Interviewer: How does a binder grip a surface where arginines crowd beside hydrophobic side chains and a tyrosine? That is the problem on this bacterial addiction module toxin of the HicA family.

The target sequence is: MSRLPRGLPAKKVVRALARAGFYVRRRRGGSHMILRRDQPYAQVVVPDHRSLDTGTLDNILEGAGLTIDQFLDLL

The starting 83-residue minibinder is: EIFKLDENVRVESTPSSISLPFKDSKEGEKIFERLEKSRKDAEKFIELVQKKYGLKPVDLKKVKELILDFDPKRGVLFIYFIQ

Structure prediction before any mutation:
Amino acid sequence: MSRLPRGLPAKKVVRALARAGFYVRRRRGGSHMILRRDQPYAQVVVPDHRSLDTGTLDNILEGAGLTIDQFLDLL
Amino acid sequence: EIFKLDENVRVESTPSSISLPFKDSKEGEKIFERLEKSRKDAEKFIELVQKKYGLKPVDLKKVKELILDFDPKRGVLFIYFIQ
């Protein structure tokens, strides 16, 4: 809920996901990064924006299988 | 339509994505390549998938961009709804 950081840049989200085992698989749509983790298998899209809204971040965390507390520990 | 959709596969969905496995990865790859070229075909495909597998419909009018990806090793088609 209110504990999701507002306005995080994509770079910080990608770094946190990397610490959870995700890597950038490729870029699609000019401004979107596809991130994949092989084990356990998951794939999410992170918009390559300087500021991500909390709704977008929430969708990313759901797809990555991360709770907000897990994500905050990886920032 | 010419889209072959498998029976008894586990389709995963969220409000922003669909993950659709294909038993025949080559068939999945052909579908991916066709959808990548046409948003209209992709929208028709999404509607068929949502209906066949009982998925919650996404309001495609609110989707600014569709991002598709295919994993040929696992035979999984990914569809992402960018709003």
């Amino acid at each position: 809920m209110s504990r999701l950081p507002r306005g995080l840049p994509a770079k910080k989200v990608v770094r946190a996901l990397a610490r959870a085992g995700f890597y950038v698989r490729r870029r699609r749509g000019g401004s979107h990064m596809i991130l994949r983790r092989d084990q356990p298998y998951a794939q999410v899209v992170v918009p390559d924006h300087r500021s991500l809204d909390t709704g977008t971040l929430d969708n990313i965390l759901e797809g990555a299988g991360l709770t907000i507390d897990q994500f905050l520990d990886l920032l | 339509e010419i889209f072959k959709l498998d029976e008894n596969v586990r389709v995963e969905s969220t409000p922003s994505s669909i993950s659709l496995p294909f038993k025949d990865s080559k068939e999945g790859e052909k579908i991916f390549e066709r959808l990548e070229k046409s948003r209209k075909d992709a929208e028709k495909f999404i509607e068929l998938v949502q209906k066949k597998y009982g998925l919650k419909p996404v309001d495609l009018k609110k989707v600014k961009e569709l991002i598709l990806d295919f994993d040929p090793k696992r035979g999984v088609l990914f569809i992402y709804f960018i709003q």

Designer: The binder's third strand sets Asp69 against target Arg25, Arg28 and Arg36, while its fourth lays Phe78 and Tyr80 across target Tyr41, Gln43, Val44 and Val45. Every structure and binding outcome here is computed, not measured.

Interviewer: True or false: mutating binder Glu65 to Gly and Tyr80 to Leu boosts affinity.

Designer: False; predicted affinity falls sharply, with no reliable binding arrangement. Glu65, on the third strand, only grazes target Gly29 and His32, whereas Tyr80 hydrogen-bonds to target Gln43 and covers both valines. A floppier strand or the missing ring could be responsible.

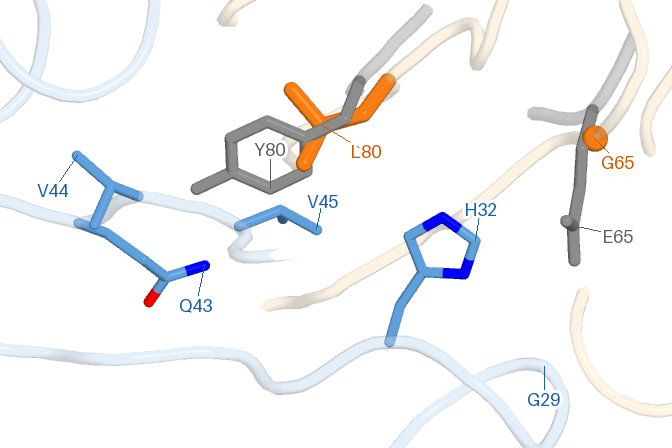
Glu65 to Gly and Tyr80 to Leu near target His32 and Gln43, with old side chains gray, new ones orange and target residues blue. Throughout, dashed lines are the polar contacts of just the one model drawn; the text follows the consensus of the predictions, so the two can differ.

Interviewer: Relative to the start, is the variant with Asp69 to Arg and Tyr80 to Lys tighter or looser?

Designer: Far looser, by prediction, and it finds no convincing placement. Positive charges replace both the salt-bridging acid and the ring, so the target's arginines probably repel it.

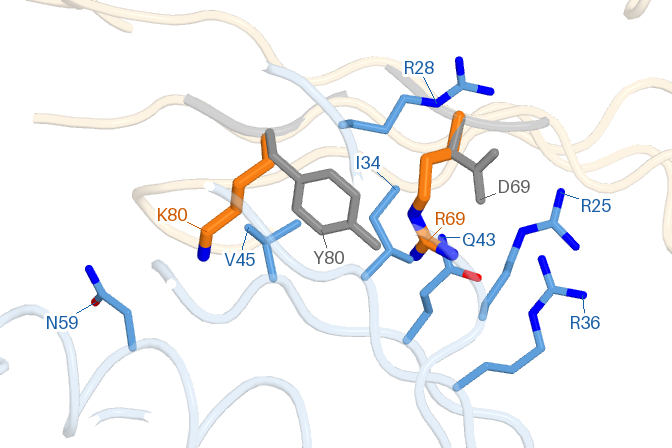
Asp69 to Arg and Tyr80 to Lys, overlaid on the earlier pose near target Arg25, Arg36 and Gln43.

Interviewer: After Glu65 to Lys and Tyr80 to Phe, does it bind more or less avidly?

Designer: More avidly, the prediction suggests. Lys65 hydrogen-bonds to the backbone of target Gly29. Phe80 gives up the hydrogen bonds to target Gln43 but keeps the ring's packing, and binder Val76 now meets target Tyr41. Neither mutation earns sole credit; both carry forward in the incumbent, our best design so far.

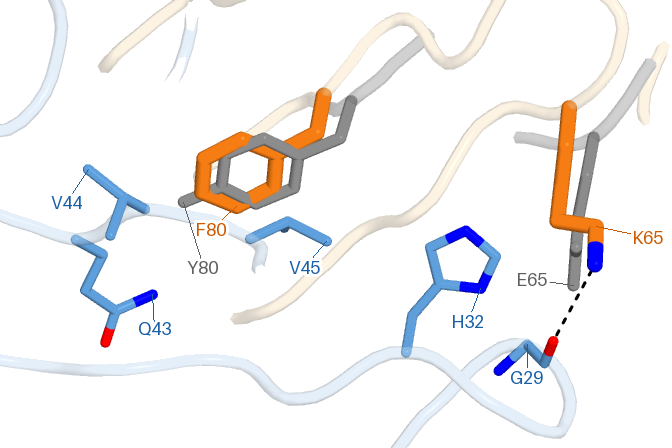
Glu65 to Lys and Tyr80 to Phe near target Gly29, Gln43 and Val45.

Interviewer: Consider Ser16 to Gln, in a binder loop. Does it raise, lower or preserve binding?

Designer: It lowers predicted binding. Both residues rest against Asn59 on a target helix, and glutamine adds a hydrogen bond there, so the contacts don't explain the loss.

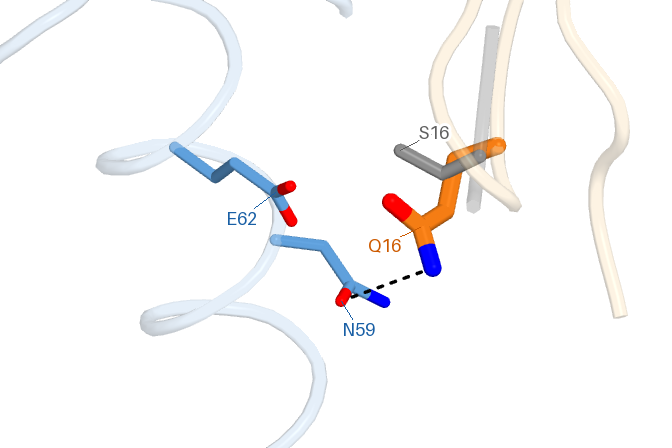
Ser16 to Gln near target Asn59 and Glu62.

Interviewer: Is binding better after Val76 to Ile and Phe80 to Tyr, both on the fourth strand?

Designer: Not better; it is modelled as about the same, so the incumbent stays. Isoleucine keeps valine's contact with target Tyr41, and tyrosine restores the hydrogen bonds to target Gln43. Those bonds may only repay the cost of shedding water, unless the mutations offset each other.

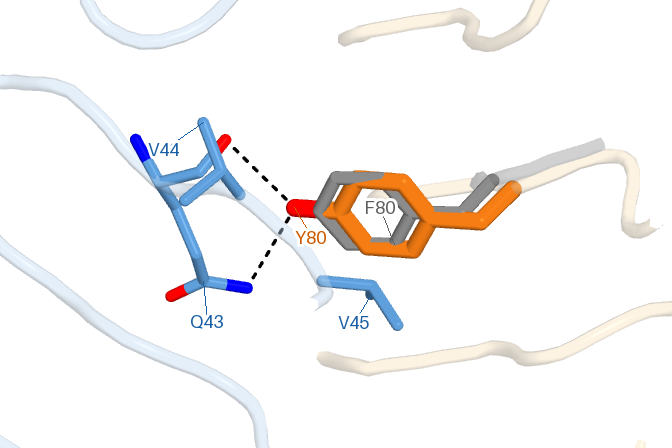
Phe80 to Tyr near target Gln43, Val44 and Val45.

Interviewer: True or false: Phe32 to Leu, in the binder's first helix, boosts affinity.

Designer: False; computed affinity drops steeply. Either residue merely brushes target Arg28, so the interface offers little explanation. The ring may support the binder's own fold.

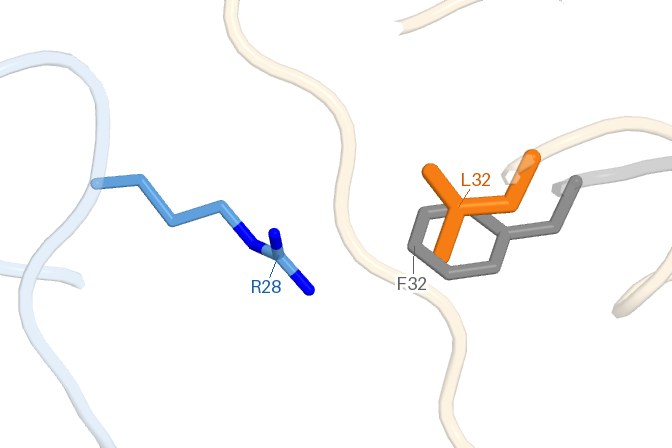
Phe32 to Leu near target Arg28.

Interviewer: Against the incumbent, is the Phe78 to Gln variant tighter or looser?

Designer: Looser, as modelled. Glutamine hydrogen-bonds to target Gln43 but loses the ring's packing against that residue and Tyr41. Binder Phe70 also loses its backbone hydrogen bond to target Arg25. A polar contact seems a poor exchange for a broad aromatic face.

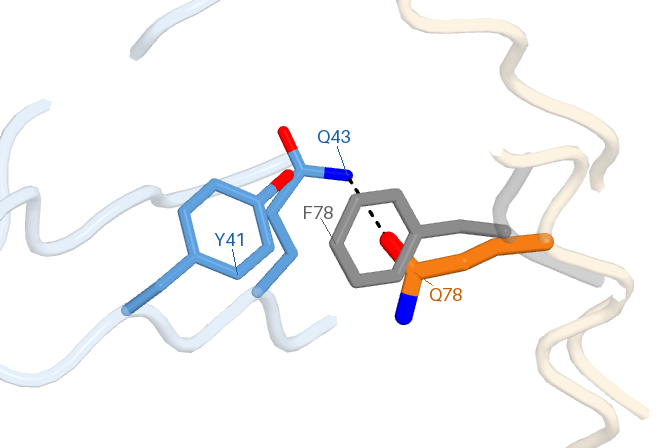
Phe78 to Gln near target Tyr41 and Gln43.

Interviewer: After Glu36 to Gln and Ile82 to His, is binding more or less avid?

Designer: Much less avid, the prediction suggests. Neutralizing Glu36, in the first helix, removes a salt bridge to target Arg28. On the fourth strand, His82 turns a glancing contact with target His32 into packing and a hydrogen bond. The lost charge may outweigh that gain, but neither mutation is isolated.

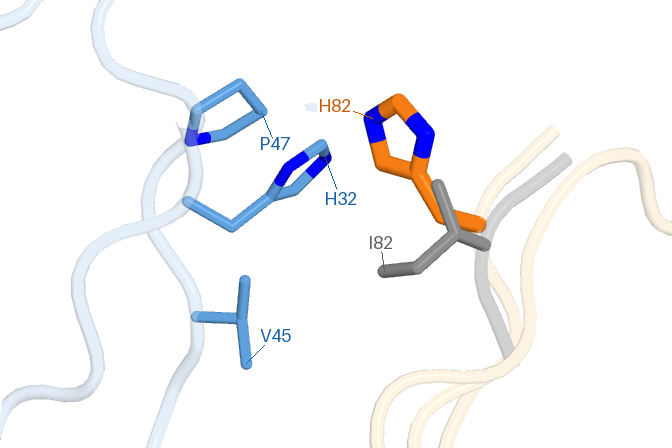
Ile82 to His near target His32, Val45 and Pro47.

Interviewer: Consider Phe78 to Val. Does it raise, lower or preserve binding?

Designer: It greatly lowers expected binding. Valine loses target Tyr41 and scarcely reaches target Gln43, which also loses its hydrogen bond with binder Asp69. Hydrophobicity without reach appears insufficient here.

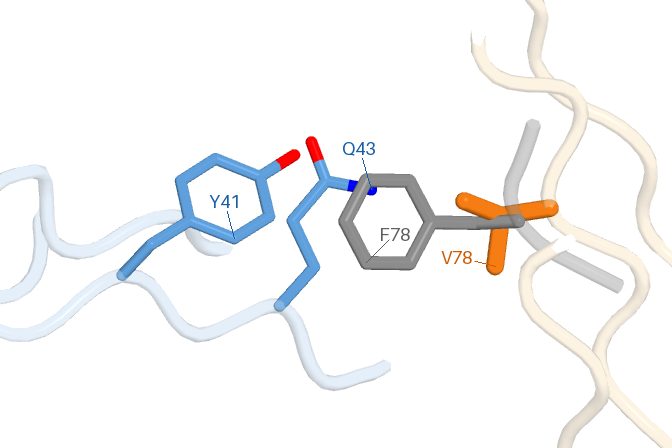
Phe78 to Val near target Tyr41 and Gln43.

Interviewer: Is binding better after the loop mutations Ser16 to Glu and Arg74 to Lys?

Designer: No, it is predicted to be far worse. Glu16 adds a hydrogen bond to target Asn59. Lys74 still lies against target Tyr41 but lacks arginine's salt bridge to target Asp38, and binder Val76 loses that tyrosine. Either mutation could contribute.

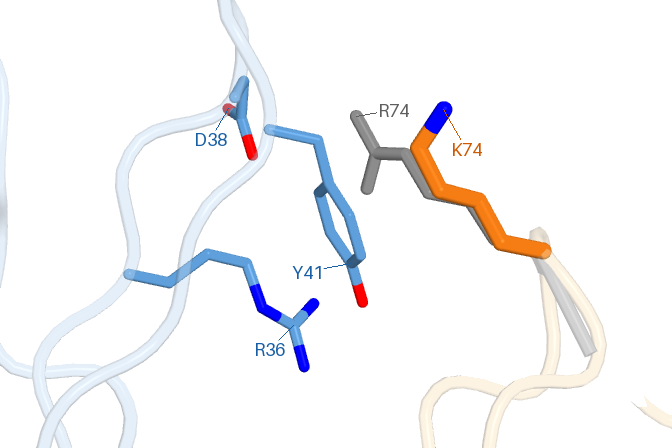
Arg74 to Lys near target Arg36, Asp38 and Tyr41.

Interviewer: True or false: Ile67 to Asn with Asp69 to Arg boosts affinity.

Designer: False; predicted affinity plunges, and no dependable complex emerges. The third strand gives up both isoleucine's packing against target Arg28 and His32 and aspartate's salt bridges to target Arg25, Arg26 and Arg28. Repulsion plausibly adds to the damage.

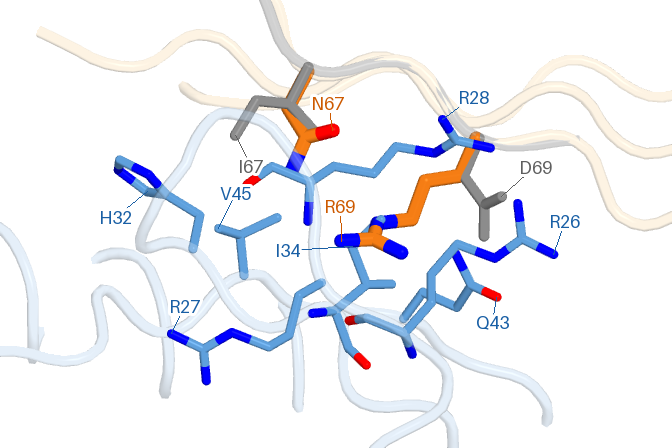
Ile67 to Asn and Asp69 to Arg, overlaid on the earlier pose near target Arg26, Arg28 and His32.

Interviewer: Is the Phe78 to Arg variant tighter or looser than the incumbent?

Designer: Far looser in the prediction, with its placement uncertain. The ring that covers target Tyr41 and Gln43 becomes a flexible cation, probably unwelcome beside so many arginines.

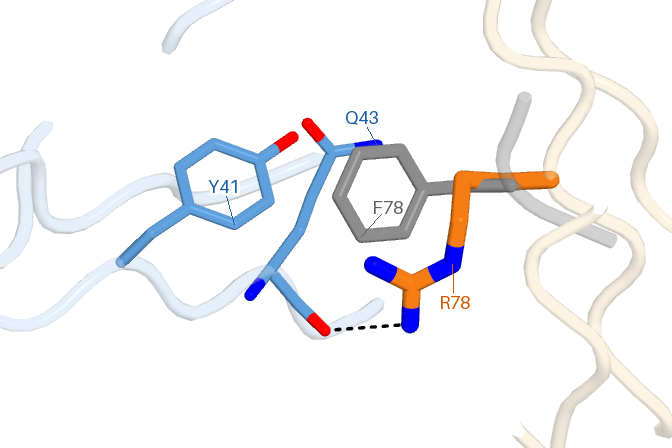
Phe78 to Arg near target Tyr41 and Gln43.

Interviewer: After Arg74 to Phe, does it bind more or less avidly?

Designer: Much less avidly, as computed. Phenylalanine keeps contact with target Tyr41 and removes a like charge near target Arg36, but forfeits the salt bridge to target Asp38. The lysine variant loses that bridge too, suggesting it matters.

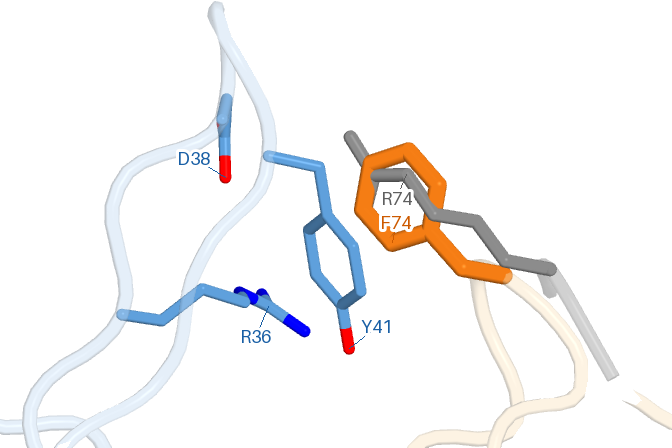
Arg74 to Phe near target Arg36, Asp38 and Tyr41.

Interviewer: Consider Lys65 to Tyr. Does binding rise, fall or hold?

Designer: Predicted binding falls. Tyrosine leans on target His32 but abandons the hydrogen bond to the backbone of target Gly29. A flexible donor may suit that target loop better than a ring.

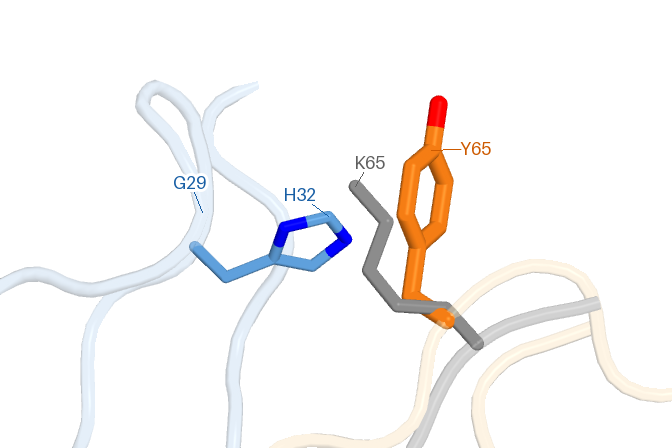
Lys65 to Tyr near target Gly29 and His32.

Interviewer: Is binding better after Asp69 to Leu, or not?

Designer: It is modelled as far worse, without a credible docking. Aspartate pairs with the target's arginines, touches its Ile34 and hydrogen-bonds to its Gln43. Leucine branches similarly but offers neither charge nor hydrogen bonding, so shape alone seems inadequate.

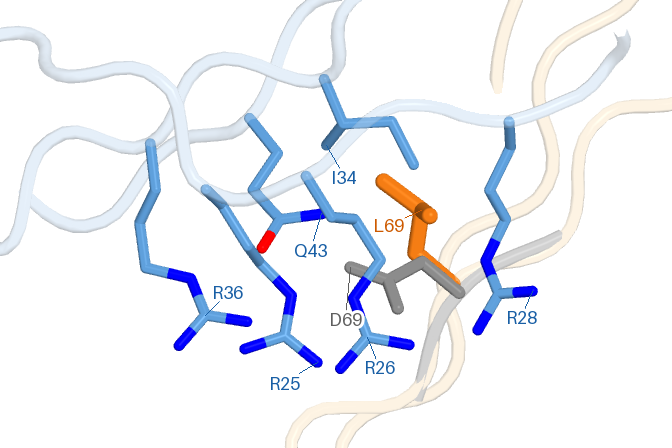
Asp69 to Leu, overlaid on the earlier pose near target Arg25, Arg26 and Arg28.

Interviewer: True or false: Asp69 to Asn with Phe80 to Tyr boosts affinity.

Designer: False; expected affinity collapses, leaving no trustworthy arrangement. Tyrosine is tolerated beside target Gln43 in earlier designs, so suspicion falls on asparagine, which matches aspartate's size but cannot form salt bridges with the target's arginines.

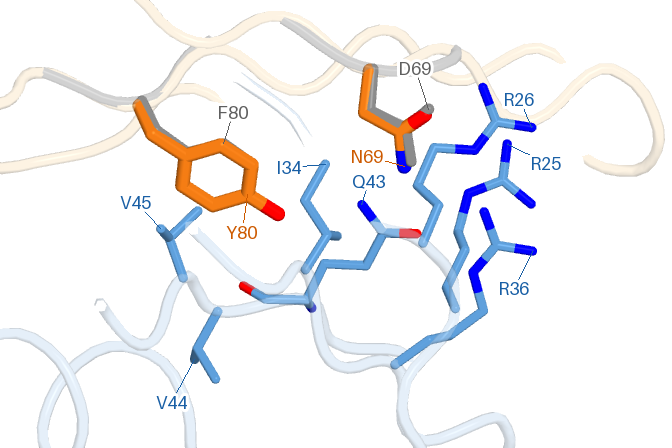
Asp69 to Asn and Phe80 to Tyr, overlaid on the earlier pose near target Arg25, Arg26 and Gln43.

Interviewer: Is the Phe78 to Trp variant tighter or looser than the incumbent?

Designer: Tighter, by prediction. Tryptophan retains the packing against target Tyr41 and Gln43, extends to target Ala42 and hydrogen-bonds to the tyrosine. Its indole apparently adds a polar contact without sacrificing aromatic surface. This variant becomes the incumbent.

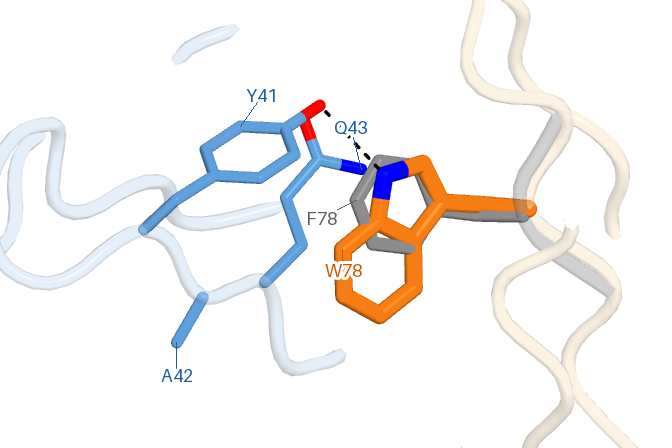
Phe78 to Trp near target Tyr41, Ala42 and Gln43.

Interviewer: After Phe80 to Leu, is binding more or less avid?

Designer: Less avid, the prediction suggests. On the target, leucine keeps Val45 and picks up Ile34 but leaves Gln43 and Val44. A flat ring probably spans this strand better.

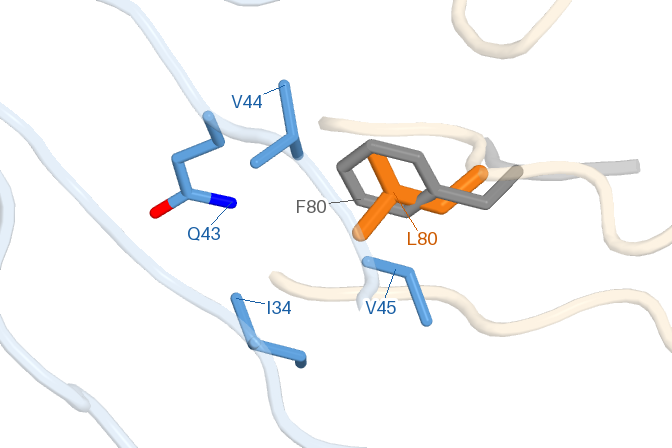
Phe80 to Leu near target Ile34, Gln43, Val44 and Val45.

Interviewer: Consider Ile67 to Val with Asp69 to Glu. Does that raise, lower or preserve binding?

Designer: It sharply lowers computed binding. The shorter valine loses target His32. Glutamate still finds arginines but lets go of target Arg25 and Gln43, and binder Phe70 loses its backbone hydrogen bond to that arginine. Fit seems to matter alongside charge, though either mutation may be responsible.

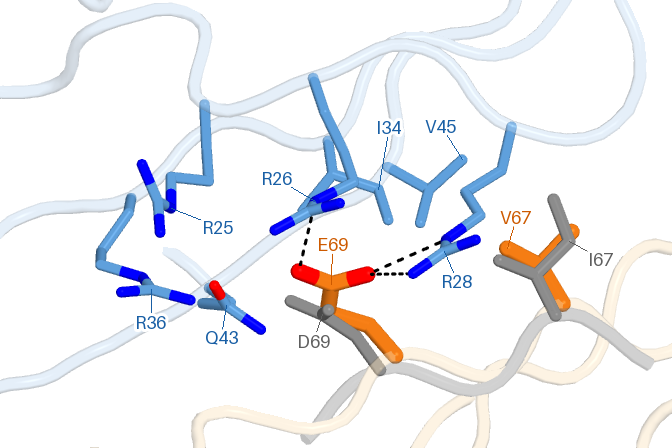
Ile67 to Val and Asp69 to Glu near target Arg25, Arg28, Ile34 and Arg36.

Interviewer: Which design is best overall?

Designer: The one carrying Glu65 to Lys, Phe78 to Trp and Tyr80 to Phe. It is predicted to bind far better than the start, with a confidently modelled interface.

Its sequence is: EIFKLDENVRVESTPSSISLPFKDSKEGEKIFERLEKSRKDAEKFIELVQKKYGLKPVDLKKVKKLILDFDPKRGVLWIFFIQ

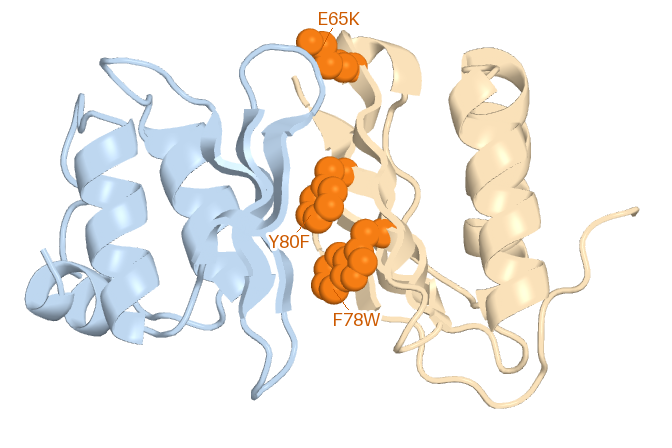
The final complex, with the target pale blue, the binder pale orange and side chains that differ from the start as orange spheres.

Interviewer: What does this target want from a binder?

Designer: The predictions favor an acidic third strand beside an aromatic fourth. Binder position 69 wants aspartate, facing the target's arginines and Gln43. Position 78 does best with tryptophan across target Tyr41, Ala42 and Gln43, and position 80 with phenylalanine or tyrosine over target Gln43, Val44 and Val45.

Around that core, they favor binder Arg74 reaching target Asp38 and binder Lys65 reaching target Gly29. They also favor keeping the binder's Ser16 and Phe32 and, less certainly, Glu36, Ile67 and Ile82. They disfavor neutralizing or reversing the charge at 69, removing the rings at 78 or 80, and trading broad packing for an isolated hydrogen bond.